# A helical minibinder for a Trichoplax phosphatase

The target was the low molecular weight phosphotyrosine protein phosphatase of Trichoplax: MAFTGLNFLKRKKKKSPKYSVMFVCAVNIQRSPMAEAIFYHLVEQRSELNKWDIASSGVSSEATHQQPVSPCTITVLEDNHIKPRLHPSRKLCHDDFKRYRYILCMDEDNLRLAKEKLPHGCKAKVELLGNYDPKGERIVVDPIFDCNDWNAFDPNNPAIIINPRLGNLSDYEHVFQQCWRSCNTFLDFVTGQKA

The starting design was a 79-residue minibinder: SIVRRLRLMLEALEIAMDHHQGSLNEALEGVKLGEPGAAEDARQYRKMIASLQADYDALKVVYDAERVIARANGIDEDA

Predicted complex (target, then binder):
Amino acid sequence: MAFTGLNFLKRKKKKSPKYSVMFVCAVNIQRSPMAEAIFYHLVEQRSELNKWDIASSGVSSEATHQQPVSPCTITVLEDNHIKPRLHPSRKLCHDDFKRYRYILCMDEDNLRLAKEKLPHGCKAKVELLGNYDPKGERIVVDPIFDCNDWNAFDPNNPAIIINPRLGNLSDYEHVFQQCWRSCNTFLDFVTGQKA
Amino acid sequence: SIVRRLRLMLEALEIAMDHHQGSLNEALEGVKLGEPGAAEDARQYRKMIASLQADYDALKVVYDAERVIARANGIDEDA
């Protein structure tokens, strides 16, 4: 009768990714989804997605509200030819520190709150994303534009789907550039490749 | 393209509504089991779903109009 290879088949598919990172902001609808999408794109360009576990979350209780990624974040990513990652907001939890080797925070309040949640003895590295910015812009500031307004469409300028009462996308473009620089440097640092 | 951006925004709203529906289903099971606070949780999830649906419906009107324009002009909706 058949050779019993079933033990080998049940062995598992327990392939932990070689690398892991979680981007963290307050609410997880603006800054951290932008960083996540940028980093996913950079890893994808290297054909290394199978080696990475990439996510984002928020430290605020508001992150538990399962909100969609903001229209402004979607717009700026698409303007830069990067596909958004469309998961709803979620809160940074205890298990994330076990799952993700790096927890990269946008600003000092995010960092302080994430460090307060870090379990004793856990080896996750909790640091500012901006520590990796070669321009030294350490803090990714929360953009001022209110992106919870899903009615922000201008039919006379179809390239703009943002809330017109809150102004322009320049704060989001600045966040994009900061995340782009820091994510590139971080990726090279972790993988041992030089910039 | 404008059509692609609108589609992504609709998709983001759909995914959020699906997550809330899952949470609502769990809360409703808690109501059946007599769990304290489950009924209030269900009410809040219903409120959130209704709000997201309203945003989706408003954006869908814009999306449908832009698709008609794109088709009439031979524009690739996925560009």

The binder's first helix lay along the site. Its N-terminal end met the target's acidic Glu78 and Asp79, its middle covered the nonpolar Pro68, Pro71, Ile74, Pro84, Leu86 and Pro88, and its far end reached His65 and Gln66. The second helix bordered target Pro68, Trp150 and Phe153.

All structures and binding outcomes here were computed rather than measured. Each round was compared with the parent sequence, the best design up to that point, and its replacements were carried forward only where stated.

## The first helix and its flanks

In round 1, the R4K+L52W variant was predicted to bind less well than the starting design. Binder Lys4 kept the arginine's salt bridge to target Glu78, and binder Trp52 added target Gln67 to the leucine's contact with Pro68. Binder Leu59 reached target Phe153, but binder His19 lost its backbone hydrogen bond to target Gln66. These mixed changes did not clearly explain the decline.

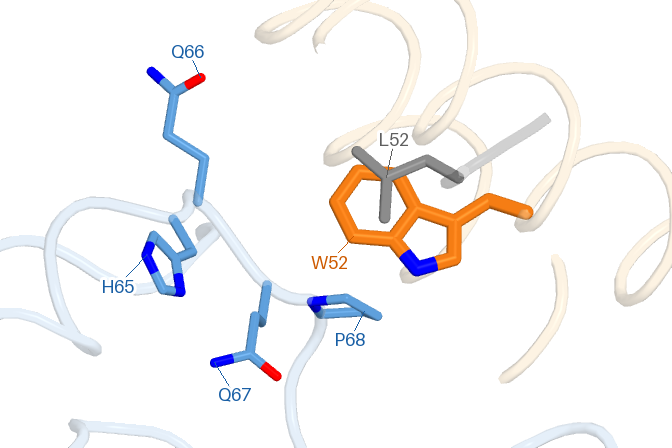
L52W beside target His65, Gln66, Gln67 and Pro68, with the old side chain gray, the new one orange and target residues blue. Each close-up shows one of several predicted models, with close polar atoms joined by dashes; the text follows the consensus of the predictions, so the two can differ.

In round 2, R5Q+H19Q+A58V+V62A left the predicted hold on the target far looser, and no reliable placement emerged. In the parent sequence, binder Arg5 had paired with target Asp79, His19 had met target Gln66 and Pro88, and Val62 had rested on target Phe153; binder Ala58 had no steady partner. Losing a charge and nonpolar surface together may have been too costly.

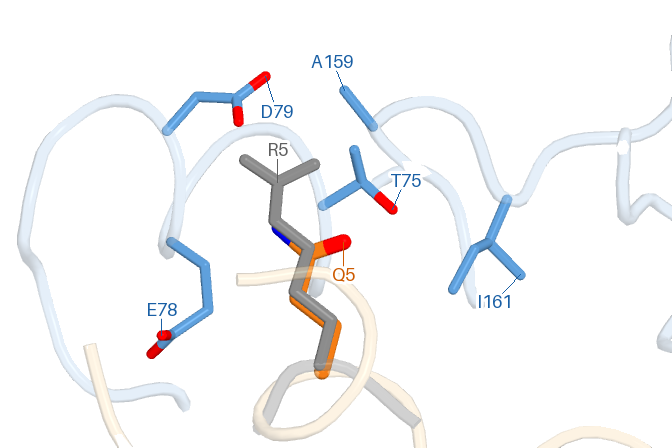
R5Q, laid onto the parent pose, near target Thr75, Glu78 and Asp79.

With A16S+H19F in round 3, the binder was expected to bind worse, and it sat in a different pose. Binder Ala16 had lain against target Pro68, which the more polar serine only grazed. Binder Phe19 covered target Pro68 and Pro88 but lacked the histidine's backbone hydrogen bond to Gln66. The new aromatic contact evidently did not offset the other changes.

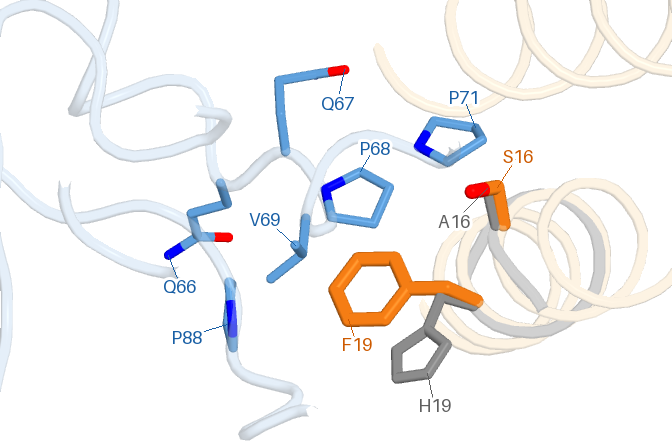
H19F and A16S near target Gln66, Pro68, Pro71 and Pro88, with the old binder laid onto the new pose.

## The nonpolar middle of the site

The L8E+I15S variant of round 4 showed much poorer predicted binding and could not be placed with confidence. Binder Leu8 had nestled against target Ile74, Glu78 and Pro84, and binder Ile15 against target Leu86 and Pro88. Both replacements put polar groups on a largely greasy surface, and the glutamate may also have been repelled by target Glu78.

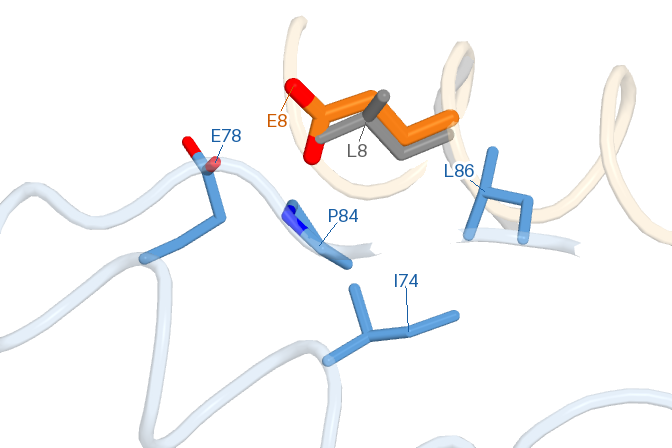
L8E, laid onto the parent pose, among target Ile74, Glu78, Pro84 and Leu86.

For M9L+E11K+A12K+A16H in round 5, modelled binding deteriorated sharply, with no dependable pose. Binder Met9 had covered target Pro71, Ile74 and Trp150, and binder Glu11 had leaned on target Leu86. The binder's Ala12 and Ala16 had both faced the surface around target Pro68. Lysine and histidine plausibly crowded that close approach, although no replacement was tested alone.

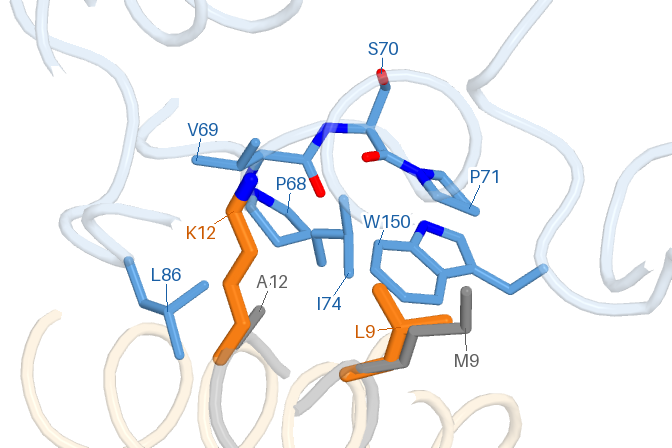
M9L and A12K, laid onto the parent pose, near target Pro68, Pro71, Ile74, Leu86 and Trp150.

In round 6, R4E+E11D+I15F+Y45P left the computed grip much weaker and shifted the pose. Binder Glu4 lost the salt bridge to target Glu78, the shorter Asp11 hardly reached target Leu86, and Phe15 kept target Leu86 but lost Pro88. The binder's hydrogen bonds from His19 and Ser23 to target Gln66 also disappeared. Binder position 45 had no steady contact either way, but proline could have disturbed the second helix.

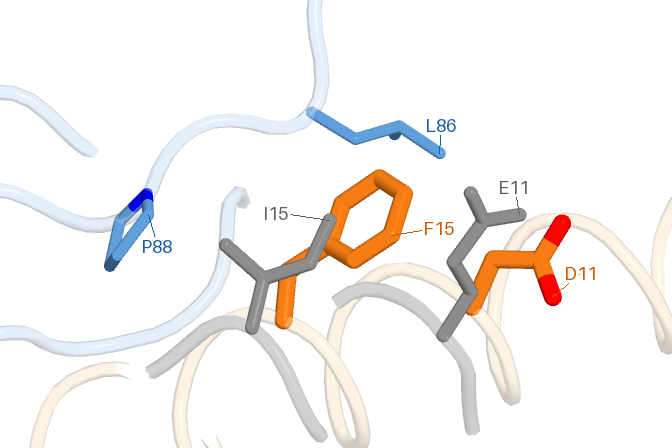
I15F and E11D beside target Leu86 and Pro88.

## The two ends of the interface

With R4H+E66F in round 7, the binder was predicted to bind worse. Binder Phe66 settled against target Pro158 and Ile162, where the glutamate had only brushed Pro158. However, binder His4, shorter than arginine and mostly uncharged, formed no salt bridge with target Glu78, and binder His19 lost its hydrogen bond to target Gln66. The polar losses may have outweighed the added nonpolar contact.

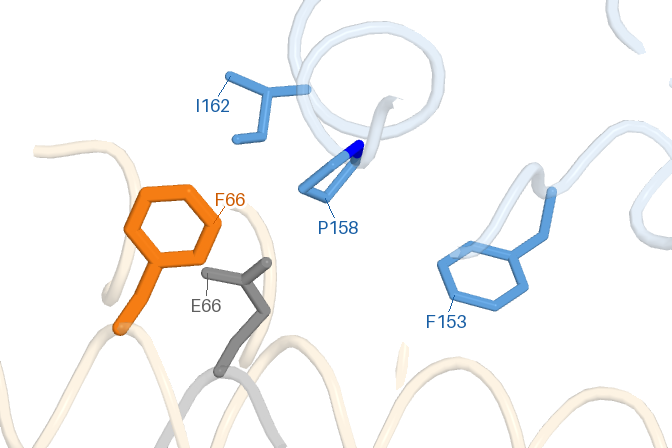
E66F near target Phe153, Pro158 and Ile162.

The L13Y+H20N variant of round 8 showed better predicted binding. Binder residue 13 moved its contact from target Trp150 to Pro68, a ring that aromatic side chains often stack against. Binder His20 had hydrogen-bonded to the backbone of target His65, whereas Asn20 engaged both the backbone and side chain of Gln66, as an amide is well equipped to do.

Binder Met48 and Val62 also gained contact with target His65 and Ile162, respectively. Binder Met9 left target Trp150, and binder His19 lost its hydrogen bond, which was therefore not essential. Both replacements were carried forward into the new parent sequence.

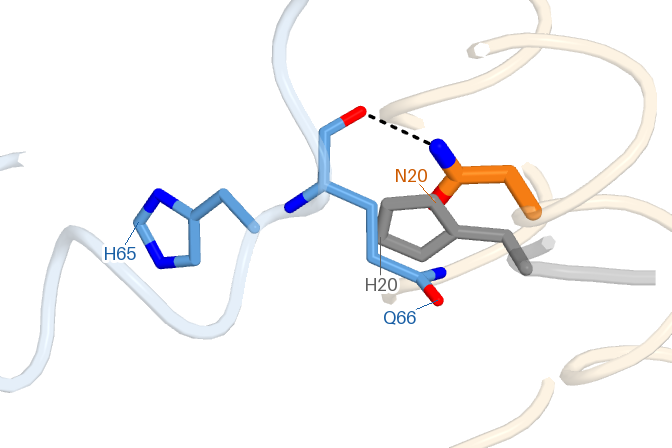
H20N beside target His65 and Gln66.

For A12S+L59A in round 9, predicted binding declined. Binder Ala12 had skimmed target Pro68, Ile74 and Leu86, while the serine hydrogen-bonded to the backbone of target Val69. Binder residue 59 exchanged target Ile161 for Trp150, and binder Tyr13 gained a hydrogen bond to target Asn148. The new bonds perhaps failed to repay the cost of burying a hydroxyl or shortening the leucine.

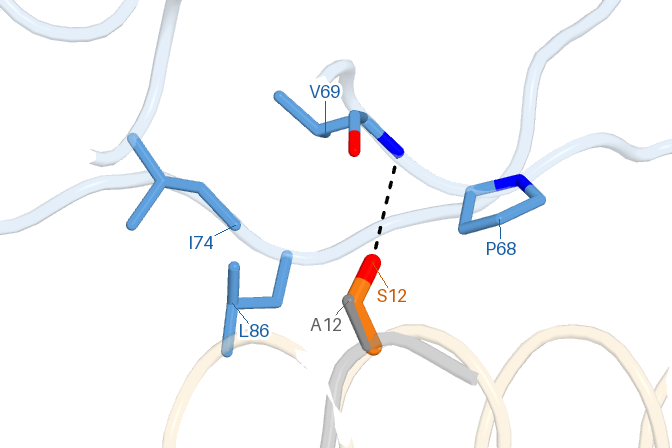
A12S among target Pro68, Val69, Ile74 and Leu86.

In round 10, R5K+M9I+Q44M+Y45H left the modelled hold tighter. Binder Lys5 kept the arginine's contact with target Glu78 and salt bridge to Asp79, and added Thr75. Binder Ile9 covered target Pro71 and Ile74 as methionine had, with a less flexible side chain. Binder Met44 reached target His65, where glutamine had no steady contact, while binder His45 stayed peripheral.

Elsewhere, binder Leu6 took over from Val62 at target Ile162, binder Met48 gained target Gln67, and binder Asn20 lost its hold on the side chain of target Gln66. Broader packing may explain the gain, but no single replacement could be credited. All four entered the parent sequence.

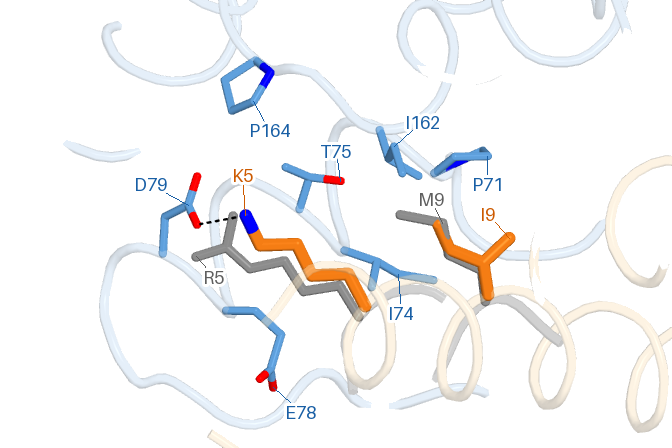
R5K and M9I near target Pro71, Ile74, Thr75, Glu78 and Asp79.

With N20S+E26D in round 11, the binder was expected to bind less well. Binder Asn20 had hydrogen-bonded to the backbone of target His65 and Gln66, and serine seemed too short to do so. Binder residue 26 had no steady contact before or after. Binder His19 regained its bond to target Gln66, but binder Met48, Ala58 and Val62 lost contact with target Gln67, Phe153 and Pro158, respectively.

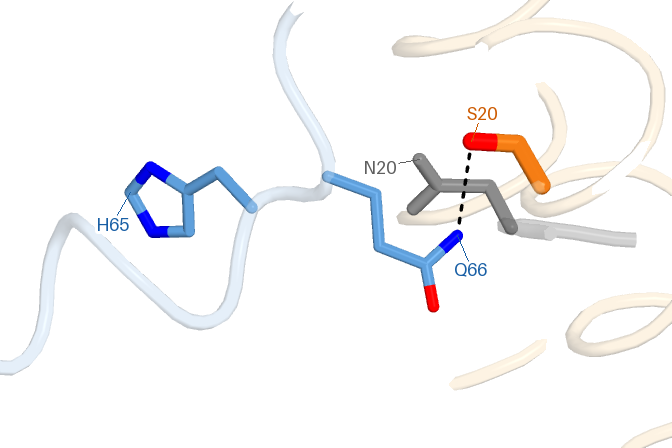
N20S beside target His65 and Gln66.

## The surface around target Pro68 and Ile74

The I9R+A16E variant of round 12 showed far poorer predicted binding, without a credible pose. Binder Ile9 had rested on target Pro71 and Ile74, and binder Ala16 on target Pro68 and Pro88. Burying charged groups against these nonpolar residues would probably have stripped away water without supplying a partner.

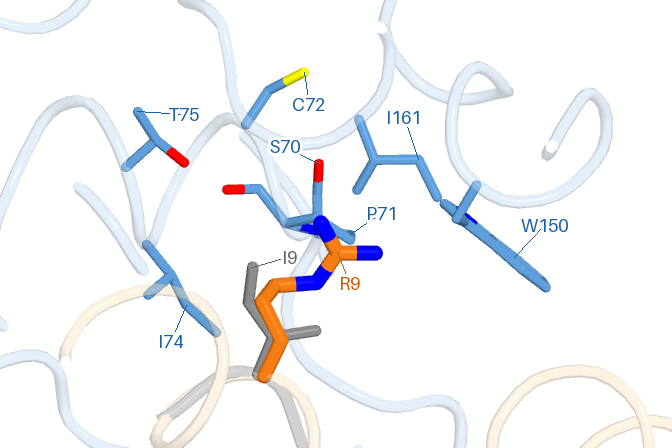
I9R, laid onto the parent pose, near target Pro71, Ile74, Thr75 and Trp150.

For A12V+D55A in round 13, computed binding deteriorated. Binder Val12 pressed against target Pro68, Ile74 and Leu86, which alanine had only grazed, and binder residue 55 moved from the edge of target Trp150 and Asn151 to Ala159. The pose shifted, bringing binder Ile2 and Glu66 to target Arg165, the latter in a salt bridge. Binder Ile15 and Ala16 lost target Pro88, and binder Leu6 lost target Ile162. The valine may have wedged the helix out of position.

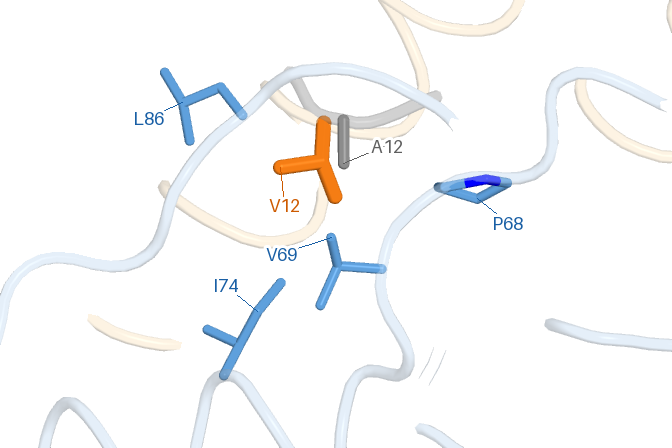
A12V among target Pro68, Val69, Ile74 and Leu86.

In round 14, R4H+L8K+Y13T+H19L left the predicted hold far looser, and the binder found no convincing position. The replaced side chains had spanned the site: binder Arg4 at target Glu78, Leu8 at target Glu78 and Pro84, Tyr13 at target Pro68 and Trp150, and His19 at target Pro88. With so much altered, no single cause could be identified.

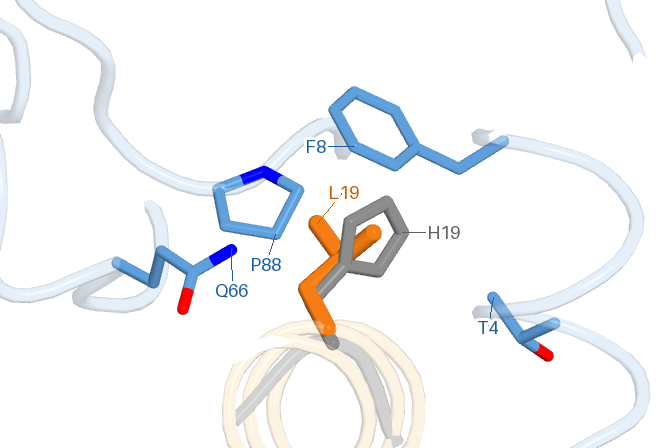
H19L, laid onto the parent pose, near target Gln66 and Pro88.

## The acidic edge and its neighbors

With K5L+A16V in round 15, the binder was predicted to bind much worse. Binder Leu5 lay against target Ile74, Thr75 and Glu78 but could not keep the salt bridge to Asp79. Binder Val16 added target Gln67 to Pro68 and Pro88, and binder Ala12 gained target Leu86. Binder Leu6, Leu8 and Ile15 lost target Ile162, Pro84 and Pro88, respectively. The missing charge, the extra bulk at position 16, or both could have been responsible.

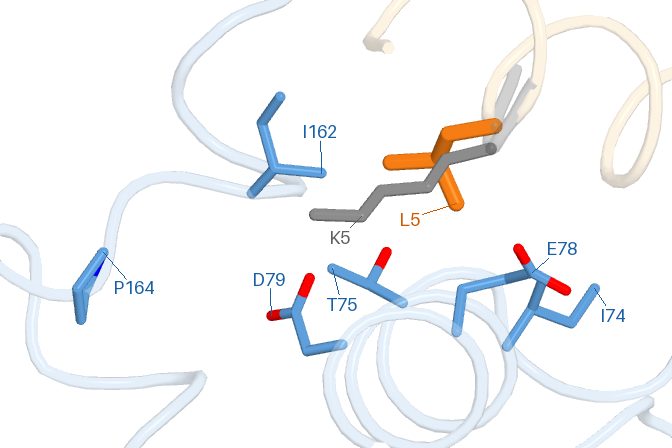
K5L near target Ile74, Thr75, Glu78 and Asp79.

The I2N+L8R+A12I+A58Y variant of round 16 showed much poorer modelled binding and no trustworthy pose. Binder Ile2 had met target Ile162, and binder Ala58 had met target Phe153. The changes put a polar group at the first contact and a bulky ring at the second, while again charging binder position 8 and enlarging position 12. Any of these might have disrupted the fit.

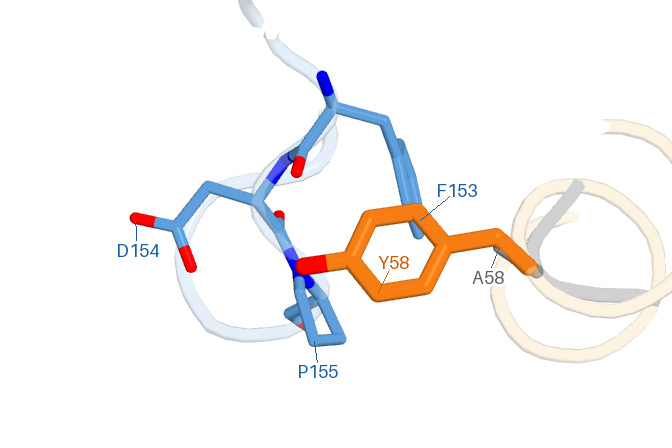
A58Y, laid onto the parent pose, beside target Phe153, Asp154 and Pro155.

For K5R+Y13L in round 17, which restored two starting residues, predicted binding weakened. Binder Arg5 kept target Thr75 and the Asp79 salt bridge but lost contact with Glu78. Binder Leu13 only brushed target Pro68, whereas tyrosine had covered both Pro68 and Trp150. This suggested a role for the aromatic ring, though the two replacements were not separated.

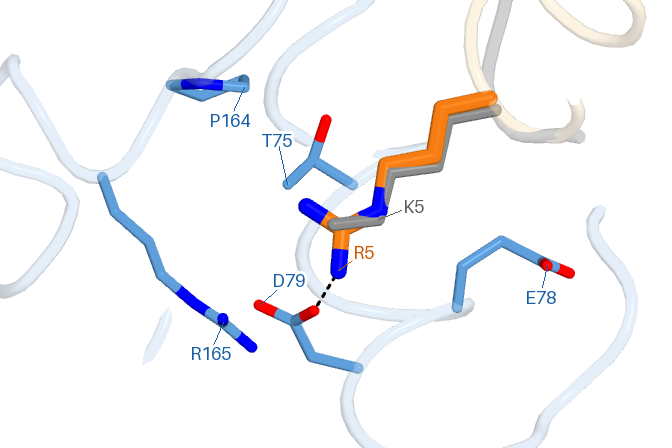
K5R near target Thr75, Glu78 and Asp79.

## What the target favors

The best design came from round 10 and carried R5K+M9I+L13Y+H20N+Q44M+Y45H. It had a confidently modelled interface and was predicted to bind far better than the start.

Its sequence was: SIVRKLRLILEAYEIAMDHNQGSLNEALEGVKLGEPGAAEDARMHRKMIASLQADYDALKVVYDAERVIARANGIDEDA

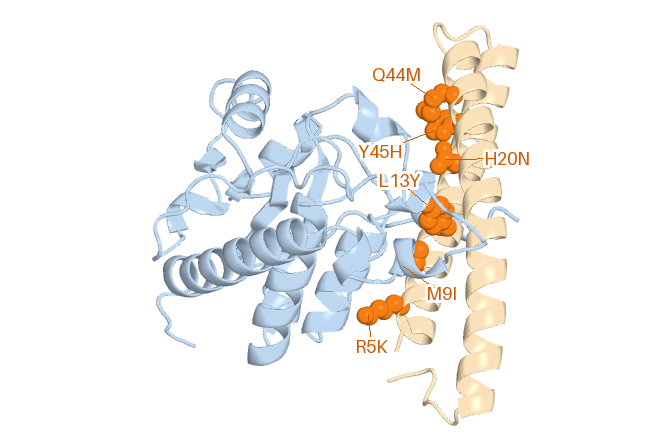
The final complex, with the target pale blue, the binder pale orange and side chains that differ from the start as orange spheres.

Because replacements always came in groups, the preferences below are inferences. The predictions favored positive charges at binder positions 4 and 5, here arginine and lysine, facing target Glu78 and Asp79. They favored aliphatic side chains at binder positions 8, 9 and 15 along target Pro71, Ile74, Pro84, Leu86 and Pro88, and tyrosine at position 13 over target Pro68 and Trp150.

At the far end, the preferred binder had Asn20 and Ser23 hydrogen-bonding to the target's His65–Gln66 stretch, with its own Met44 and Met48 alongside. Binder Ile2 and Leu6 covered target Ile162, and binder Ala58 and Val62 covered target Phe153.

The predictions disfavored charges at binder positions 8 and 9, removal of either positive charge, and anything larger than alanine that was tried at positions 12 and 16. A new contact was not enough when the rest of the helix lost its fit.